# Side-chain substitutions in a minibinder against MIX23

The target was protein MIX23 from Bursaphelenchus, possibly a single domain of it, and the binder was an 80-residue helical minibinder. All structures and changes in binding came from prediction, not measurement.

Target sequence: MSDVPPVDCLDLSDFQRVINKLRDLEDKVSLRLNCELPTYSFPKNAKEICERFQKELAEIRRQRLNVMYNCLRENQQFVNLRKDKEEGQPLLTTIMGNLRFIRNEETVDEIIRAQTDQTANERCKKAELNP

Starting binder: GLSPLQILIVLRRIFRDEDPDALFDVAAKVGADPELSKAFEQLAKGRAADEDAVRAIAETLRKRGVNTSAEELKEKIRAL

The starting design met the target mainly through helices 1 and 2. On helix 1, P4 and L5 rested against target L91, with L5 also reaching T94. Binder L8 and R12 lay against target L10 and F78, and I9 against target L10 and D11. R12 formed a salt bridge with target E74, and R13 with target D8 and D11.

On helix 2, P20 touched target F78, while F24 sat among target F78, R82, G88, L91, L92 and I95. Binder D21 paired with target R82 and K85, and D25 with R82.

Each variant was built on, and compared with, the best design so far, called the incumbent. Substitutions always refer to the binder.

## The contact faces of helices 1 and 2

The first variant combined L5->E and F24->G, and was predicted to render the binder less potent at binding the target. L5 had covered target L91 and T94, and F24 had filled a largely nonpolar patch. The variant could not be placed reliably on the target. Adding a charge and deleting an aromatic ring both plausibly cost hydrophobic contact, but their effects could not be separated.

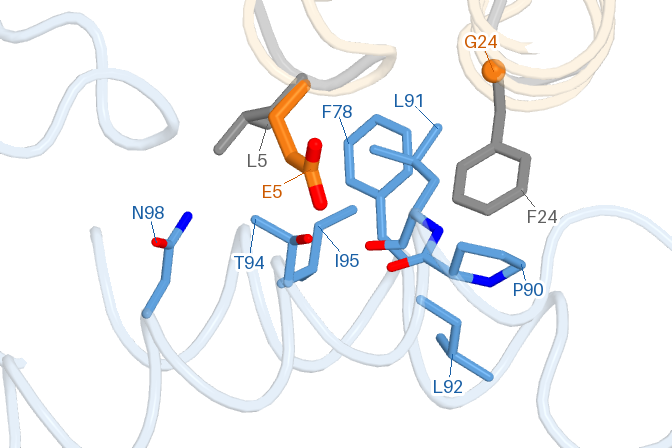
L5->E and F24->G overlaid on the earlier pose near target F78, L91, T94 and I95, with old side chains gray, new ones orange and target residues blue. The close-ups each come from a single predicted structure, whose polar contacts are dashed; some don't hold up in repeat predictions, and the text doesn't count them.

Weaker binding was computed for L5->M with A28->D. The original A28, on helix 2, only grazed target G88 and L91, and the variant had no dependable pose. Methionine kept position 5 nonpolar, so a carboxylate beside target L91 was a possible cause, though neither substitution was tested alone.

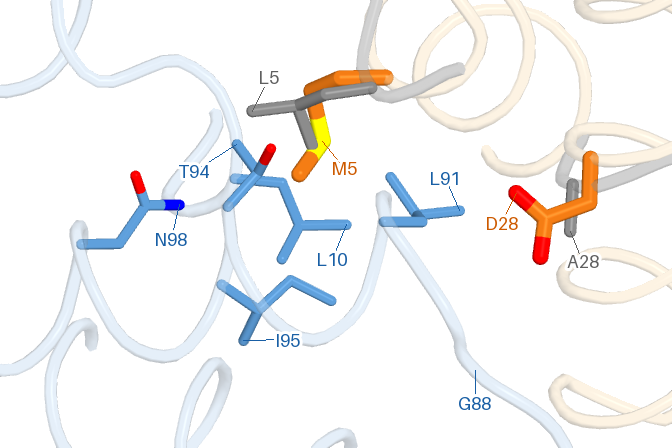
L5->M and A28->D near target G88, L91 and T94.

Bearing L8->M and R64->H, the binder was expected to bind less strongly. L8 had nestled against target L10 and F78, whereas R64, on helix 4, made only marginal contact with target E87. The new placement was uncertain. Flexible methionine may have fitted less well than branched leucine, but a contribution from position 64 could not be excluded.

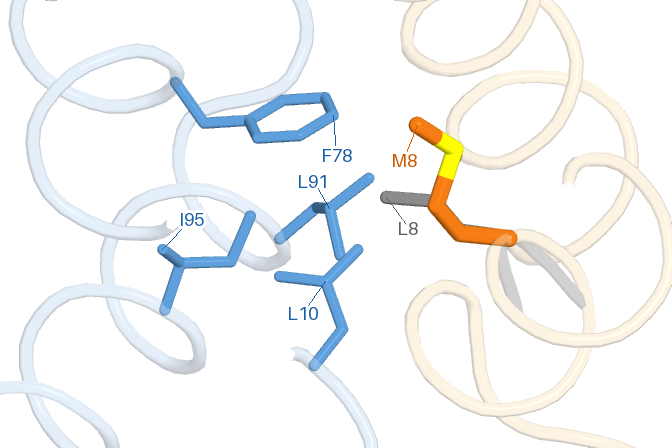
L8->M overlaid on the earlier pose beside target L10 and F78.

L5->D alone was predicted to lower binding potency relative to the incumbent. No trustworthy pose showed what replaced the leucine's contacts with target L91 and T94. Aspartate is short, negatively charged and a poor helix former, any of which might have been unfavorable here.

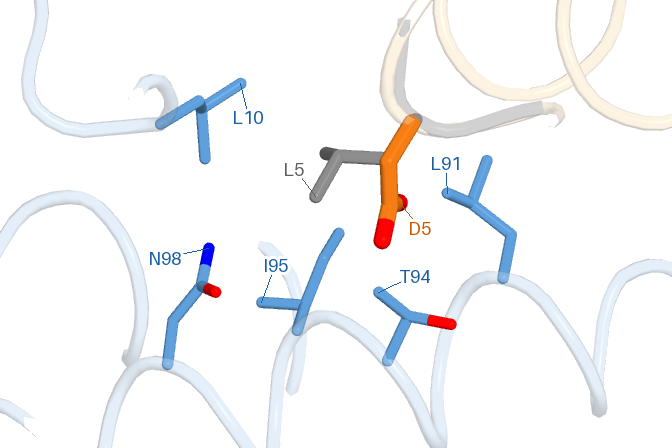
L5->D overlaid on the earlier pose near target L91, T94 and I95.

For F24->I with D25->F, the computed binding was weaker. The pair removed both the ring beside target F78 and L91 and a salt bridge to target R82, and the binding arrangement was unresolved. An aromatic ring one position along the helix points in a different direction and was unlikely to refill the same space.

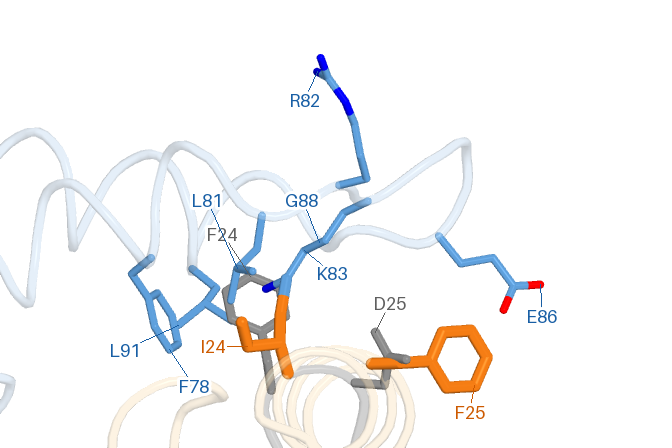
F24->I and D25->F near target F78, R82 and L91.

With P20->A and F24->G, the modelled binder bound less strongly. Both original residues had touched target F78, and the variant's position could not be established. Losing the large ring seemed the likelier cause, although this was not isolated.

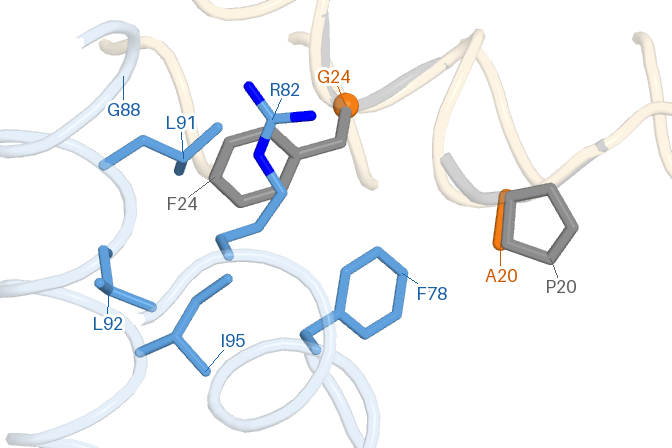
P20->A and F24->G overlaid on the earlier pose near target F78, R82 and L91.

L8->R was predicted to leave the binder less potent. It put a long, charged side chain where leucine had met target L10 and F78, and no reliable complex emerged. Together with the methionine variant, this suggested a preference for a compact nonpolar residue at position 8.

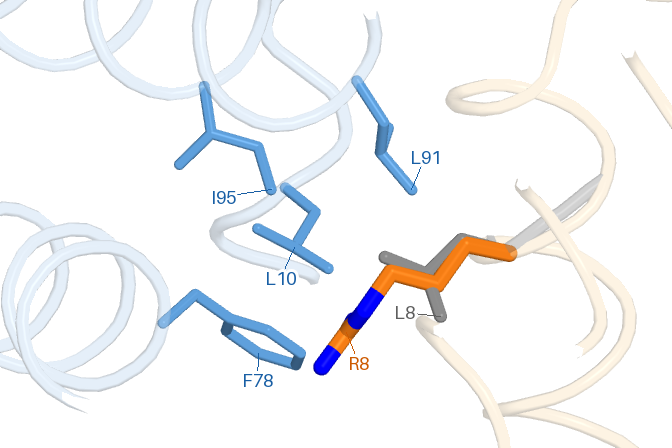
L8->R overlaid on the earlier pose beside target L10 and F78.

## The binder's helical framework

Weaker binding was computed for Q6->P with L61->Y. Neither Q6 on helix 1 nor L61 on helix 4 had consistently touched the target, so lost contacts did not explain the outcome or the uncertain pose. Proline might have distorted helix 1, or the bulkier tyrosine might have disturbed the fold.

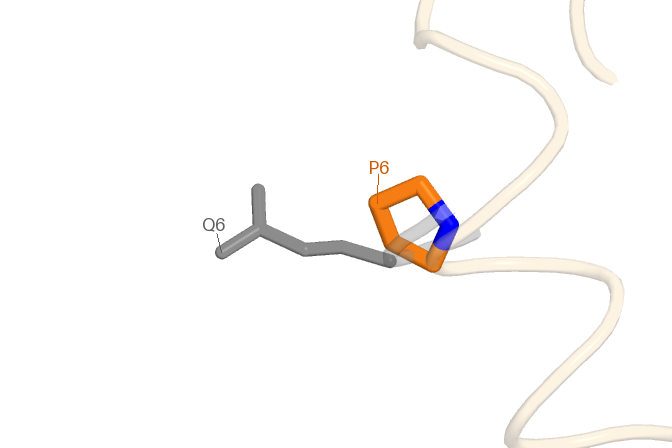
Q6->P, with no target residue near enough to be drawn.

## Around target L81 and L91

Carrying F24->Y, the binder was predicted to bind less strongly. The substitution added only a hydroxyl to the ring surrounded by target F78, L91, L92 and I95, yet the variant had no well-defined placement. The site probably lacked room or a hydrogen-bond partner for that group.

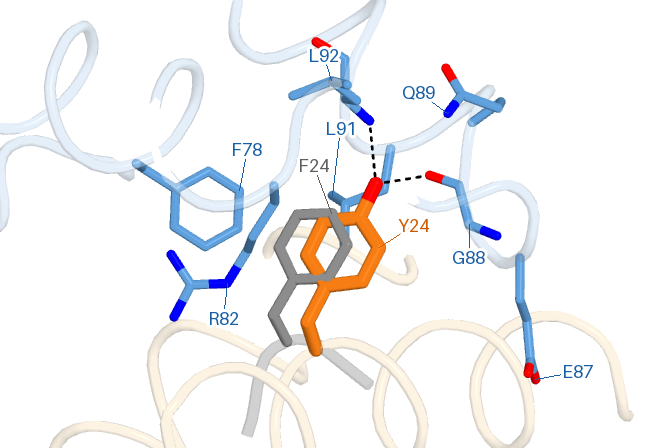
F24->Y near target F78, R82, L91 and L92.

L5->R was predicted to leave the binder about equally potent. In place of the leucine's packing against target L91 and T94, arginine hydrogen-bonded to the backbone of target L10. Elsewhere, binder P20 gained contact with target Q77 and L81, while binder D25 came close to the like-charged target E87. These gains and losses may have canceled, with arginine's reach and positive charge offering an option that aspartate lacked. The starting design remained the incumbent.

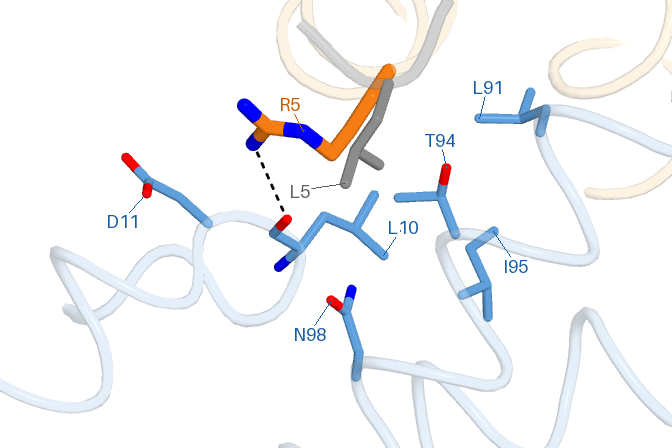
L5->R near target L10, D11, L91 and T94.

Much tighter binding was computed for D21->A. The aspartate on helix 2 had formed salt bridges with target R82 and K85. Alanine gave these up, but packed against target L81 and made a backbone hydrogen bond to R82. Exposed salt bridges often contribute little once the cost of shedding water is paid, and a small, helix-favoring residue may have let helix 2 seat better. This variant became the incumbent.

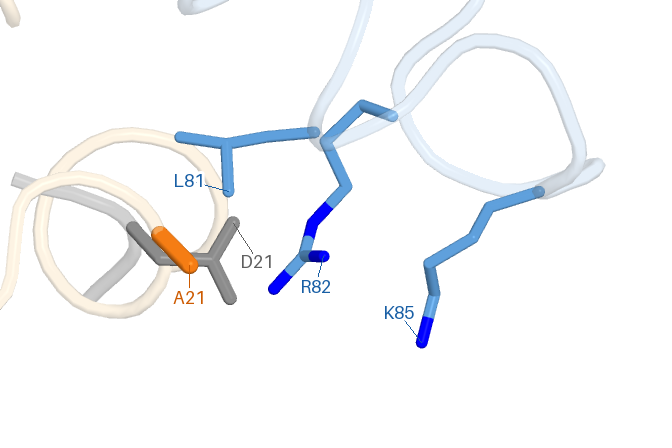
D21->A beside target L81, R82 and K85.

Bearing F24->G and K29->E, the binder was expected to bind far less strongly than the new incumbent, and it could not be positioned with confidence. The ring beside target F78 and L91 was again deleted, while the charge was reversed at a helix 2 position that lightly brushed target E87. Both a cavity and charge repulsion were plausible causes.

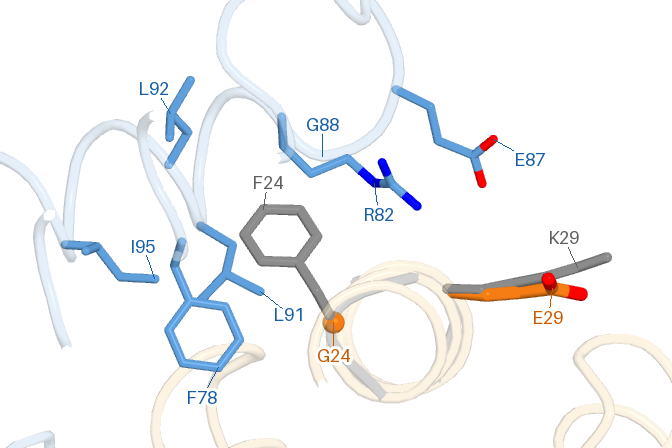
F24->G and K29->E overlaid on the earlier pose near target F78, E87 and L91.

## The interface rim and adjoining loops

P4->A with D17->G was predicted to make the binder more potent. Alanine kept the proline's contact with target L91, and loop position 17 had no persistent target contact before or after. Binder R12 regained packing against target L10, seen earlier in the starting design. The contacts explained little, and a more favorable helix start or loop conformation was only a possibility. Both substitutions were carried forward alongside A21.

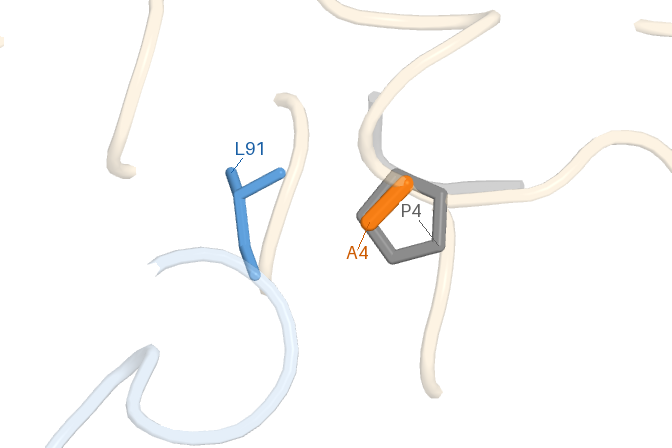
P4->A beside target L91.

Far weaker binding was computed for R12->E with P20->V. R12 had lain against target L10 and F78 while pairing with E74, and P20 had also touched F78. The variant yielded no credible pose. Glutamate would be expected to repel target E74, although valine's share of the loss was unknown.

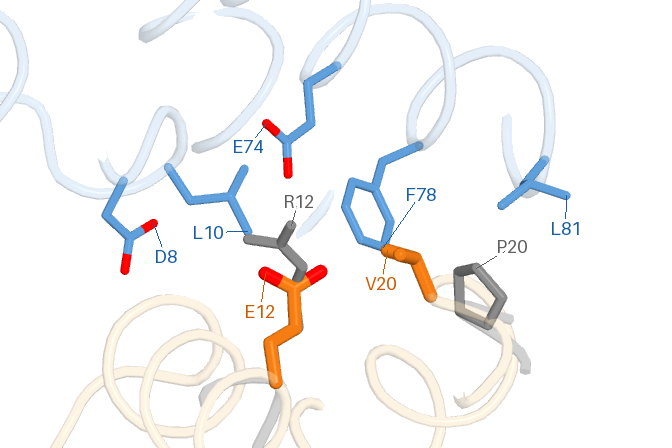
R12->E and P20->V overlaid on the earlier pose near target L10, E74 and F78.

With A28->M, the modelled binder bound far less strongly. Alanine had scarcely reached target G88 and L91, whereas methionine packed against both and against target P90. The added contacts did not account for the loss. The larger side chain may have crowded this edge and kept helix 2 from settling, consistent with the earlier variant containing A28->D.

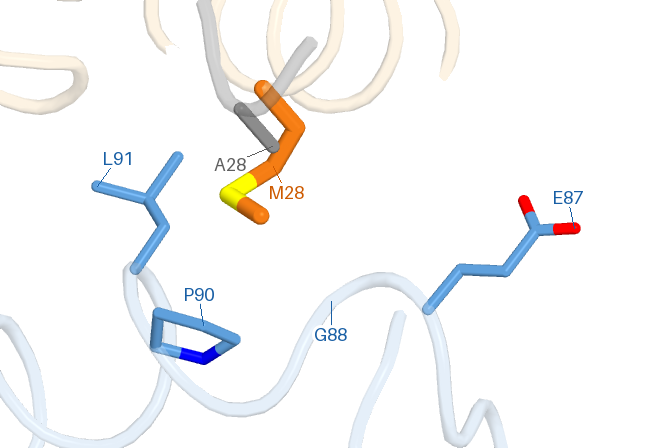
A28->M near target G88, P90 and L91.

L2->P with Q6->N was predicted to increase binding potency. Neither position 2, in the N-terminal loop, nor position 6, on helix 1, held a lasting target contact in either design, so the contacts offered no explanation. An indirect effect on the start of helix 1 was possible, but could not be assigned to either substitution. This variant became the incumbent.

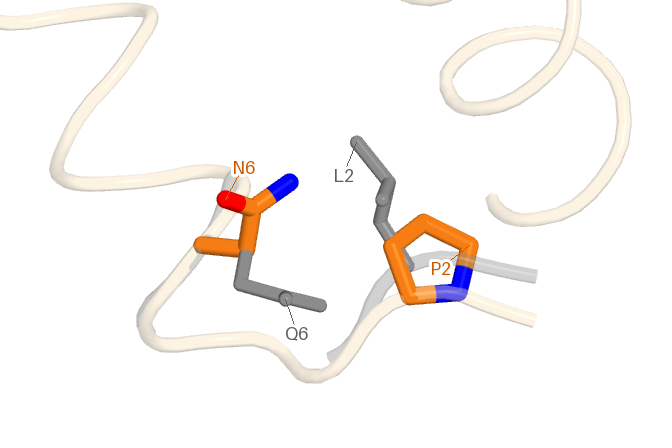
L2->P and Q6->N, with no target residue near enough to be drawn.

## The resulting design and the target's preferences

The best design carried L2->P, P4->A, Q6->N, D17->G and D21->A. It was predicted to bind far better than the starting design, and its interface was modelled with confidence.

Final binder: GPSALNILIVLRRIFRGEDPAALFDVAAKVGADPELSKAFEQLAKGRAADEDAVRAIAETLRKRGVNTSAEELKEKIRAL

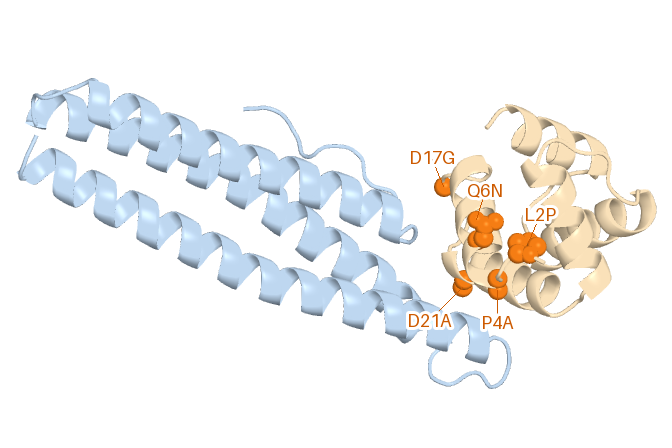
The final complex, with the target pale blue, the binder pale orange and side chains that differ from the start shown as orange spheres.

The predictions favored a nonpolar center, with phenylalanine at binder position 24 among target F78, L91, L92 and I95, and leucine at position 8 against target L10 and F78. Position 5 accepted leucine or arginine. Alanine was favored over aspartate at 21, beside target L81, and over methionine at 28, beside target G88 and L91.

Around this center, the favored design kept R12 and R13 facing target E74, D8 and D11, and D25 facing target R82. It also retained I9 and P20 for packing. None of these was tested individually, and the gains from positions 2, 4, 6 and 17 were seen only in pairs.

The predictions argued against a hydroxyl on the ring at 24, arginine at 8, aspartate at 5 and added bulk at 28. Less directly, they disfavored a smaller residue at 24, a negative charge at 12 and proline at 6.